# Designing a nanobody against a RidA family protein

The target is a RidA family protein: MRQNYSSGTVWENTLGYSRCVRVGNFIKVSGTTAVNEKGEITGDTVYEQCHIIFKKIEHALTMAGSSMDHVVSSRIYLTDINGWQEAGKAHAEVFNDVRPAATMVAVSALIDPRMLVEIEVEAFIHY

The starting nanobody, numbered sequentially rather than by an antibody scheme: QVQLQESGGGLVQPGGSLRLSCAASGFTFSDYAMSWVRQAPGEGREWVSVIMDRLNFIYYVDSVKGRFTIARDNVKNTLYLLMDSLKSDDTAVYYCAKVGHFDAPAGSTYWGQGTQVTVSS

Co-folded model of the target and the binder:
């Protein structure tokens, strides 16, 4: 069974995407940035933005009936590869026991220049 | 504090035109997408149009394409909606909205007080 989970933003309807999608035990969370509950980009460093992002990812996984413990894949997109140590530190603090398959790369741009990092994850529920 | 004040609504005959304005303050106007949303009596809110300068992006709901034009003036911090060829189905309260980024929570959208547009014979 497939379920699409929405944040209720105009963008999801305009661009045709979901906050996350669950198919059976598989869950894909959309790329997530350090935008807070007021719609503002926060966090001055890659490290700070990563932790904001991981909290938002955790919330999306919980909404889909999952948790951070079920994450099997993480992808981190940086605007500057020199942020790799900060992103790696935040990733380790969150996933030290879970240890998902991981990708970290630099990209030429994210949607807003104030976004230093974007993260997507895939999860699979094992009982 | 975010403030949005709409103006320019009124009564108009079918086929007529109106120009709505929204004065914005309390945030860096150019950093955010802005939207017009309407609510007809007894209906939910409908996203009419969205404009984001940073990505050179404009969206219109199908029912207003070709008739409505969204525009913004980042020097005056003002959002506009030019409405042409108005129909009775366009009757609604029109709201100006400050819209968050793509992964913002739904509750992060700020709304104005609205301006009434009535299209009747």
């Amino acid at each position: 069974m497939r379920q699409n989970y929405s944040s209720g933003t105009v963008w999801e309807n305009t661009l045709g995407y979901s906050r996350c999608v669950r198919v059976g035990n598989f869950i894909k969370v959309s790329g997530t940035t350090a935008v807070n509950e007021k719609g503002e980009i926060t966090g001055d460093t890659v490290y700070e933005q990563c932790h904001i992002i991981f909290k938002k990812i955790e919330h999306a996984l919980t909404m889909a009936g999952s948790s951070m413990d079920h994450v099997v894949s993480s992808r981190i997109y940086l605007t500057d590869i020199n942020g790799w140590q900060e992103a790696g530190k935040a990733h380790a603090e969150v996933f030290n026991d879970v240890r998902p398959a991981a990708t970290m790369v630099a990209v030429s741009a994210l949607i807003d220049p104030r976004m230093l990092v974007e993260i997507e994850v895939e999860a699979f529920i094992h009982y | 504090q975010v403030q949005l004040q709409e103006s320019g609504g009124g009564l108009v005959q079918p086929g007529g035109s109106l120009r709505l304005s929204c004065a914005a303050s309390g945030f860096t106007f150019s950093d955010y997408a802005m939207s017009w949303v309407r609510q007809a009596p007894g209906e939910g809110r409908e996203w009419v149009s969205v404009i984001m300068d940073r990505l050179n992006f404009i969206y219109y709901v199908d029912s207003v394409k070709g008739r409505f034009t969204i525009a913004r003036d980042n020097v005056k911090n003002t959002l506009y909606l030019l409405m042409d060829s108005l129909k009775s189905d366009d009757t609604a309260v029109y709201y100006c909205a400050k819209v968050g980024h793509f992964d913002a929570p739904a509750g992060s959208t700020y709304w104005g007080q609205g301006t009434q547009v009535t299209v009747s014979s």

All structures and effects on binding here are computed, not measured, and may be mistaken.

## CDR3 and its neighbouring loops

Problem: Should I expect S108G, in CDR3, to leave binding to the target intact, or change it?

Solution: Leave it intact, by prediction. Binder Ser108 rests against target Lys38, whereas glycine makes a backbone-to-backbone hydrogen bond with target Glu37. Binder Tyr110 takes up the contact with Lys38, and binder Pro105 reaches target Lys56. The serine side chain appears dispensable, but removing it brings no clear gain, so the starting design is kept.

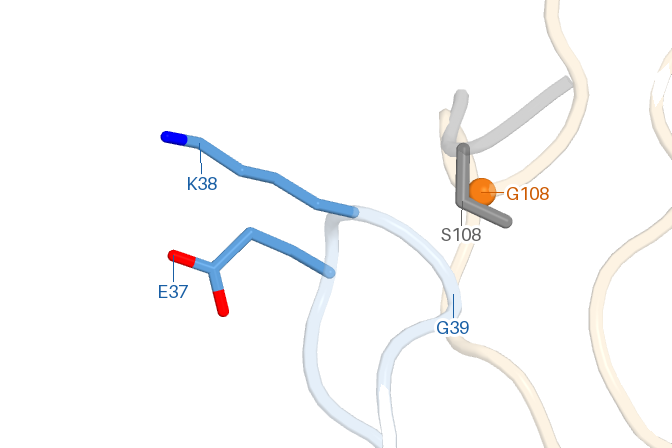
S108G beside target Glu37, Lys38 and Gly39, with the old side chain in gray, the new residue in orange and the target's residues in blue. These views use one predicted model apiece and draw its polar contacts as dashes; a bond that most other predictions lack is treated as absent in the text.

Problem: Does H101P/D103R/S108R, all in CDR3, favour binding or disfavour it?

Solution: It strongly disfavours predicted binding and is dropped. Originally, binder His101 touches target Val35, Ile41, Asp112 and Met115, while binder Asp103 hydrogen-bonds to target Thr33 and forms a salt bridge with target Lys56. The mutant cannot be placed reliably on the target. Its arginines may be repelled by target Lys56 and Lys38, and proline may distort the loop, but no single change can be blamed.

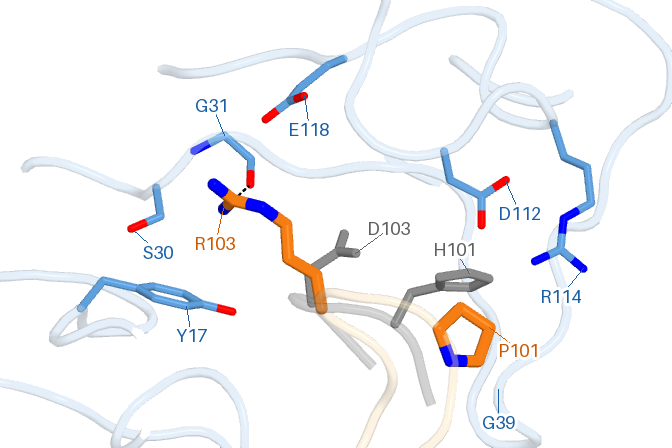
D103R and H101P, with target residues including Tyr17, Gly31, Asp112 and Glu118.

Problem: If A33M/R54K/F102Y were built, with one change in each CDR, would it beat the best design so far at binding the target?

Solution: Probably not; it is predicted to fall far short and is set aside. Binder Ala33 and Phe102 both lie against target Trp11, with Phe102 also meeting target Leu15 and Ile111. Binder Arg54 pairs with target Asp112. No dependable bound structure emerges for the mutant. Lysine preserves the charge, so crowding around Trp11 is a plausible cause, though the effects cannot be separated.

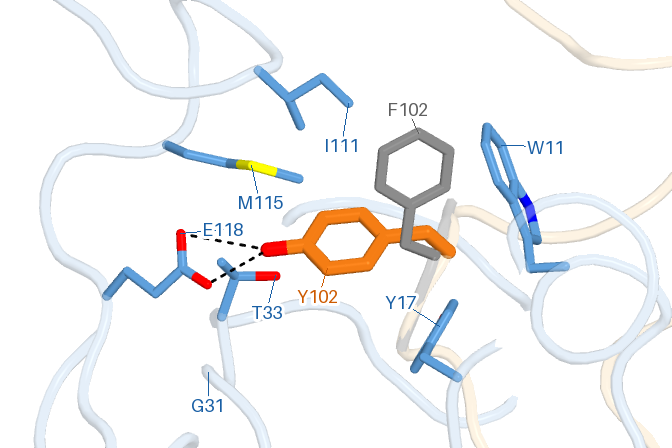
F102Y among target residues including Trp11, Tyr17, Thr33 and Ile111.

Problem: Is D31S, in CDR1, likely to leave binding intact, or alter it?

Solution: Predicted binding stays about the same. Binder Asp31 forms a salt bridge with target Arg114, which the neutral serine only grazes. A close approach between the positive charges of binder Arg54 and target Arg114 also disappears, so losing a repulsion may offset losing an attraction. Asp31 stays.

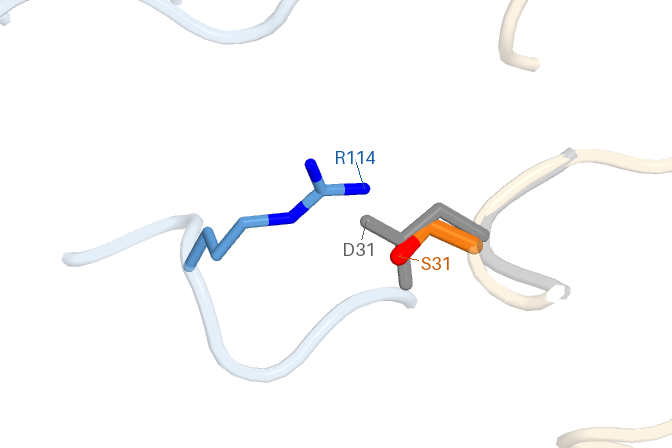
D31S beside target Arg114.

## Around target Trp11 and Ser7

Problem: Does A33H/F57Y/F102V, spanning all three CDRs, help binding or hinder it?

Solution: It is predicted to hinder it greatly and is not kept. All three original residues contact target Trp11, and both phenylalanines also meet target Leu15. The mutant's position on the target is uncertain. Histidine and tyrosine bring polar groups to a greasy patch, while branched valine may constrain CDR3; any of these could contribute.

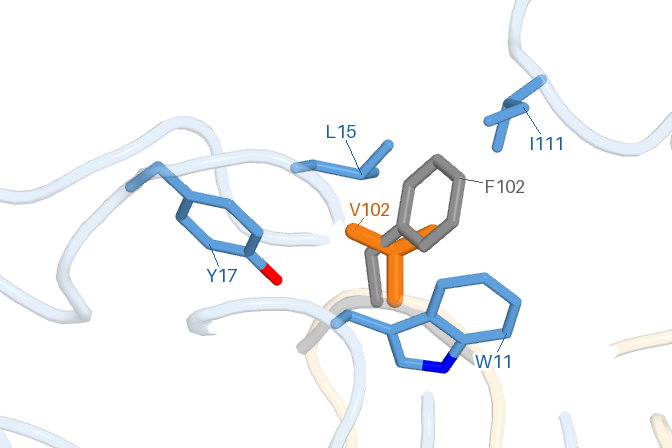
F102V with target Trp11, Leu15, Tyr17 and Ile111.

Problem: Assuming the CDR3 mutant A106V were built, would it outbind the best design so far?

Solution: Probably not; they are computed to be about even. Binder Ala106 shares a backbone hydrogen bond with target Ser7, and valine replaces this with packing against the same residue. The two interactions seem to be of similar worth, and alanine is retained.

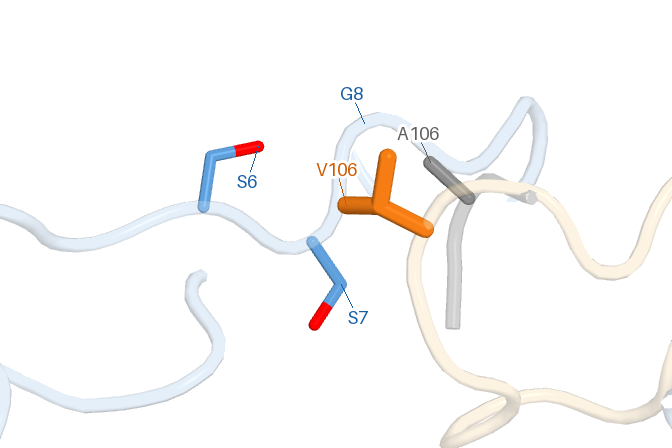
A106V alongside target Ser6, Ser7 and Gly8.

Problem: Should I expect F102G, in CDR3, to preserve binding or change it?

Solution: Change it, for the better, according to the prediction. Binder Phe102 contacts target Trp11, Leu15 and Ile111, and its backbone hydrogen-bonds to target Tyr17. Glycine merely brushes Trp11 and Tyr17. Binder His101 leaves target Asp112 and Met115 and gains a backbone hydrogen bond with target Gly39, while binder Phe57 loses touch with target Thr14.

These contacts, mostly losses, do not readily explain the gain. Perhaps removing the ring lets CDR3 settle with less strain. F102G is carried forward.

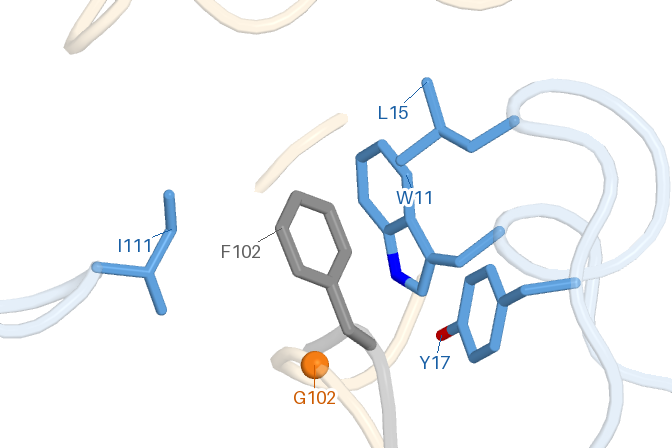
F102G with target Trp11, Leu15, Tyr17 and Ile111.

## The polar site at target Thr33 and the nearby hydrophobic patch

Problem: Does D103N, in CDR3, favour binding or disfavour it?

Solution: It disfavours it in the model. Binder Asp103 nestles against target Thr32 and Thr33, hydrogen-bonds to both backbone and side chain of Thr33, and pairs with target Lys56. Asparagine still touches Thr32 and finds the backbone of target Gly31, but it loses Thr33 and holds Lys56 by only a hydrogen bond. Since the two side chains are nearly the same size, the site probably prefers a charged group with two oxygen acceptors. Aspartate stays.

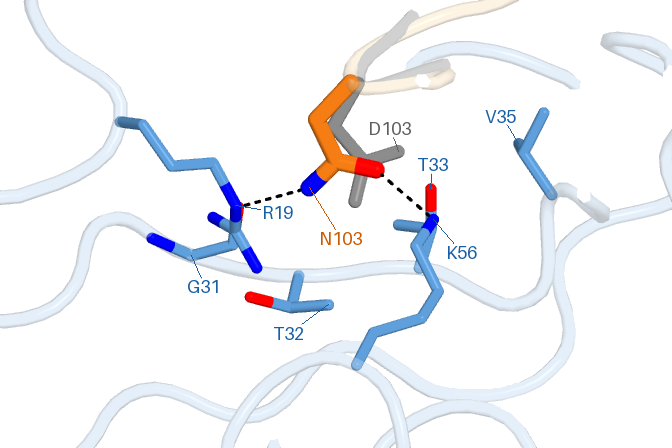
D103N with target Arg19, Gly31, Thr32, Thr33, Val35 and Lys56.

Problem: Would A33Y, in CDR1, beat the best design so far if it were built?

Solution: Probably not; its predicted binding is far poorer, and it is discarded. Binder Ala33 sets its methyl group against target Trp11, whereas tyrosine yields no trustworthy complex. This isolated change suggests there is little room here, which also fits the earlier mutants containing methionine or histidine at this position.

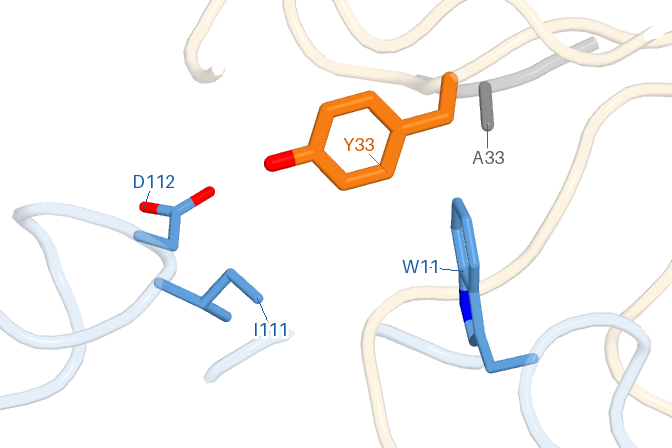
A33Y near target Trp11, Ile111 and Asp112.

Problem: Should V50F/Y59S/D103L, in CDR2 and CDR3, leave binding intact, or change it?

Solution: Change it, much for the worse, as modelled. Beforehand, binder Val50 meets target Trp11, binder Tyr59 meets target Thr14, and binder Asp103 occupies the polar site. The new contacts cannot be assigned with confidence. Leucine cannot reproduce aspartate's side-chain bonds, but added bulk at position 50 or the lost ring at 59 could also matter. None of the changes is kept.

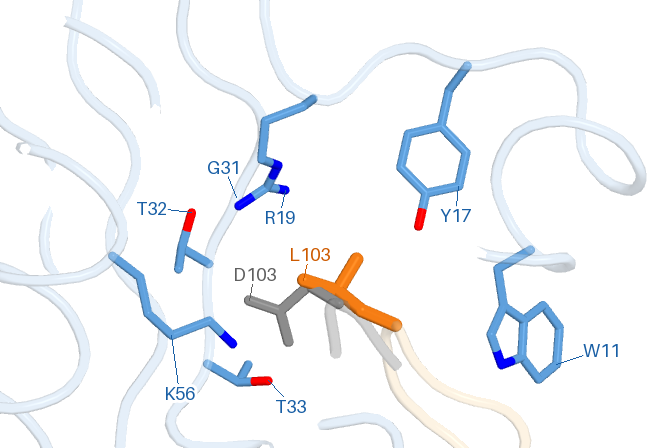
D103L among target residues including Arg19, Thr32, Thr33 and Lys56.

## CDR3 beside target Glu37 and Lys38

Problem: Does P105A, in CDR3, work for binding or against it?

Solution: Heavily against it, by prediction, so proline stays. Binder Pro105 leans on target Glu37, and the alanine mutant has no well-defined bound position. That modest contact hardly explains so large a loss. Proline restricts the backbone and may help shape this version of the loop, which has a flexible glycine at 102.

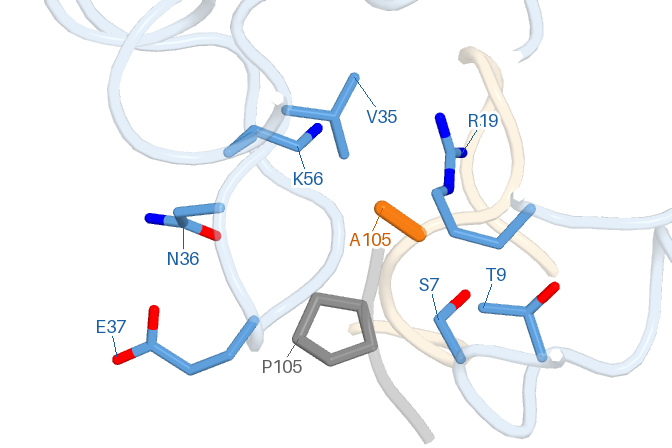
P105A with target residues including Ser7, Asn36, Glu37 and Lys56.

Problem: Assuming K98E, at the base of CDR3, were made, would it bind better than the best design so far?

Solution: Probably not; it is expected to fall far short and is dropped. Binder Lys98 scarcely reaches target Lys38. Reversing its charge might seem attractive, yet the mutant has no reliable placement. The contacts do not account for this; Lys98 may instead support the nanobody's own loop structure.

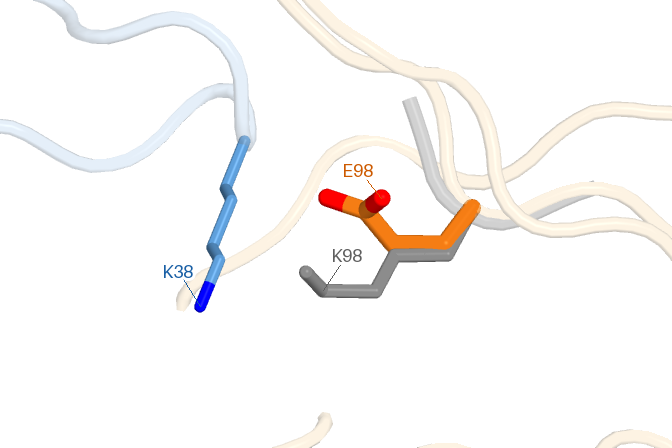
K98E near target Lys38, with the mutant laid onto the earlier design's pose.

## CDR2 and CDR3 across target Val10, Trp11 and the polar site

Problem: Should I expect V99E, in CDR3, to leave binding as it is, or change it?

Solution: Change it, with a predicted improvement. Binder Val99 touches target Val10 and Trp11, and glutamate keeps only Val10. Further along the loop, however, binder Asp103 gains a salt bridge with target Arg19. Glu99 makes no salt bridge to the target itself, so the benefit may be indirect, through a better-seated Asp103. V99E joins F102G in the best design so far.

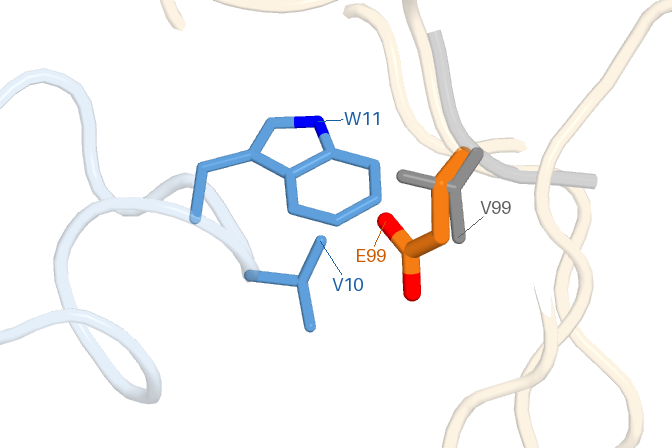
V99E beside target Val10 and Trp11.

Problem: Does M52D/G102P/P105D, in CDR2 and CDR3, favour binding or disfavour it?

Solution: It favours predicted binding, and all three changes are adopted. Binder Asp52 touches target Trp11 as methionine did. Binder Pro102 fits against target Trp11 and Ile111, where glycine offered little. Binder Asp105 gives up proline's contacts with target Asn36 and Glu37 and only skims target Ser7 and Thr9.

Elsewhere, binder Trp47 gains target Thr9 and binder Leu55 gains target Trp11. Binder Arg54 loses packing with target Asp112 and Pro113 and a hydrogen bond to the target's Ile111 backbone, and it nears the like charge of target Arg114. Pro102 might stiffen the loop enough to make Pro105 unnecessary, but the credit belongs to the combination.

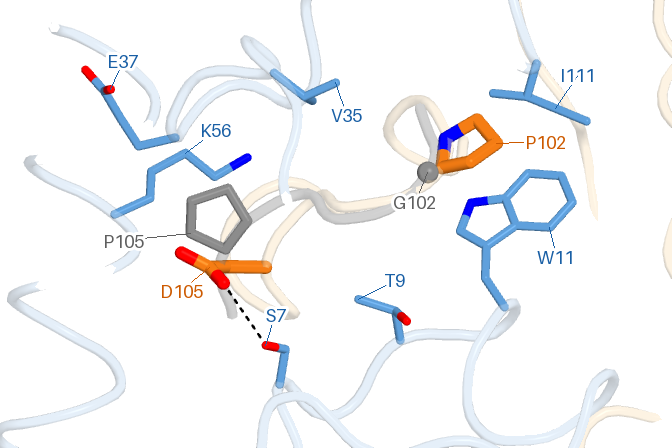
P105D and G102P with target residues including Ser7, Thr9, Trp11, Glu37 and Ile111.

Problem: If Y59R/D103E/G107I, in CDR2 and CDR3, were built, would it beat the best design so far?

Solution: Probably not; it is computed to be far worse and is not kept. Binder Tyr59 rests on target Thr14, binder Asp103 bridges target Arg19 and Lys56, and binder Gly107 lies just within reach of target Glu37. No convincing complex is obtained for the mutant. Glutamate keeps the charge but may be too long, isoleucine may restrict the loop, and arginine replaces an aromatic contact. Their shares in the loss are unknown.

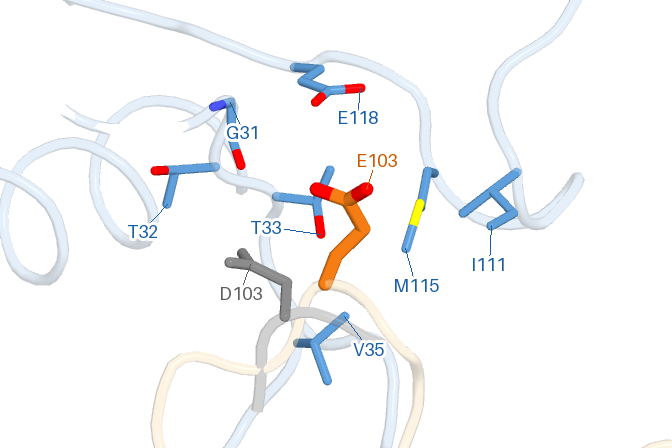
D103E among target residues including Gly31, Thr32, Thr33 and Val35.

## What this target wants from a binder

The best design overall carries M52D/V99E/F102P/P105D. It has a confidently modelled interface and is predicted to bind far better than the starting nanobody.

Its sequence: QVQLQESGGGLVQPGGSLRLSCAASGFTFSDYAMSWVRQAPGEGREWVSVIDDRLNFIYYVDSVKGRFTIARDNVKNTLYLLMDSLKSDDTAVYYCAKEGHPDADAGSTYWGQGTQVTVSS

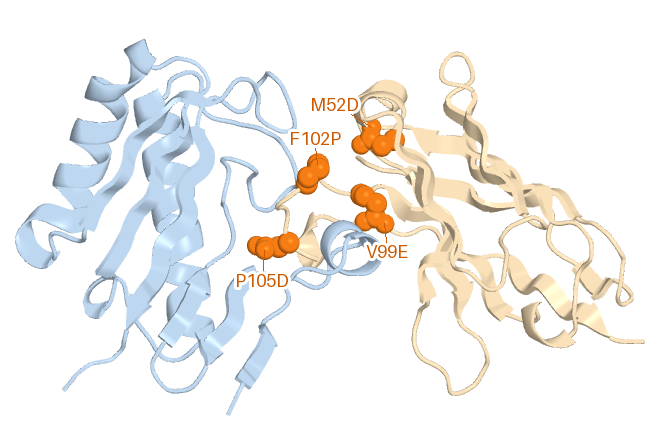
The whole final complex, with the target in pale blue, the binder in pale orange and the side chains that differ from the start as orange spheres.

The predictions favour aspartate at binder position 103, where it hydrogen-bonds to target Thr33 and pairs with target Arg19 and Lys56. Even asparagine fares worse, and every combination that replaces it fares far worse.

They also favour a close, uncrowded fit around target Trp11. Binder Ala33, Asp52, Leu55, Phe57 and Pro102 surround it, and the backbone of binder Gly100 hydrogen-bonds to it. Binder Trp47, Val50 and Tyr59 extend the interface over target Val10 and Thr14. Position 33 appears to need a small side chain. At 102, glycine is preferred to phenylalanine, and proline does well together with Asp52 and Asp105. At 99, glutamate is preferred to valine.

Binder positions 31, 106 and 108 tolerate the single changes tried, without clear gain. The predictions argue against bulk at 33, reversing the charge of Lys98, removing the charge of Asp103, and exchanging Pro105 for alanine while position 102 is glycine.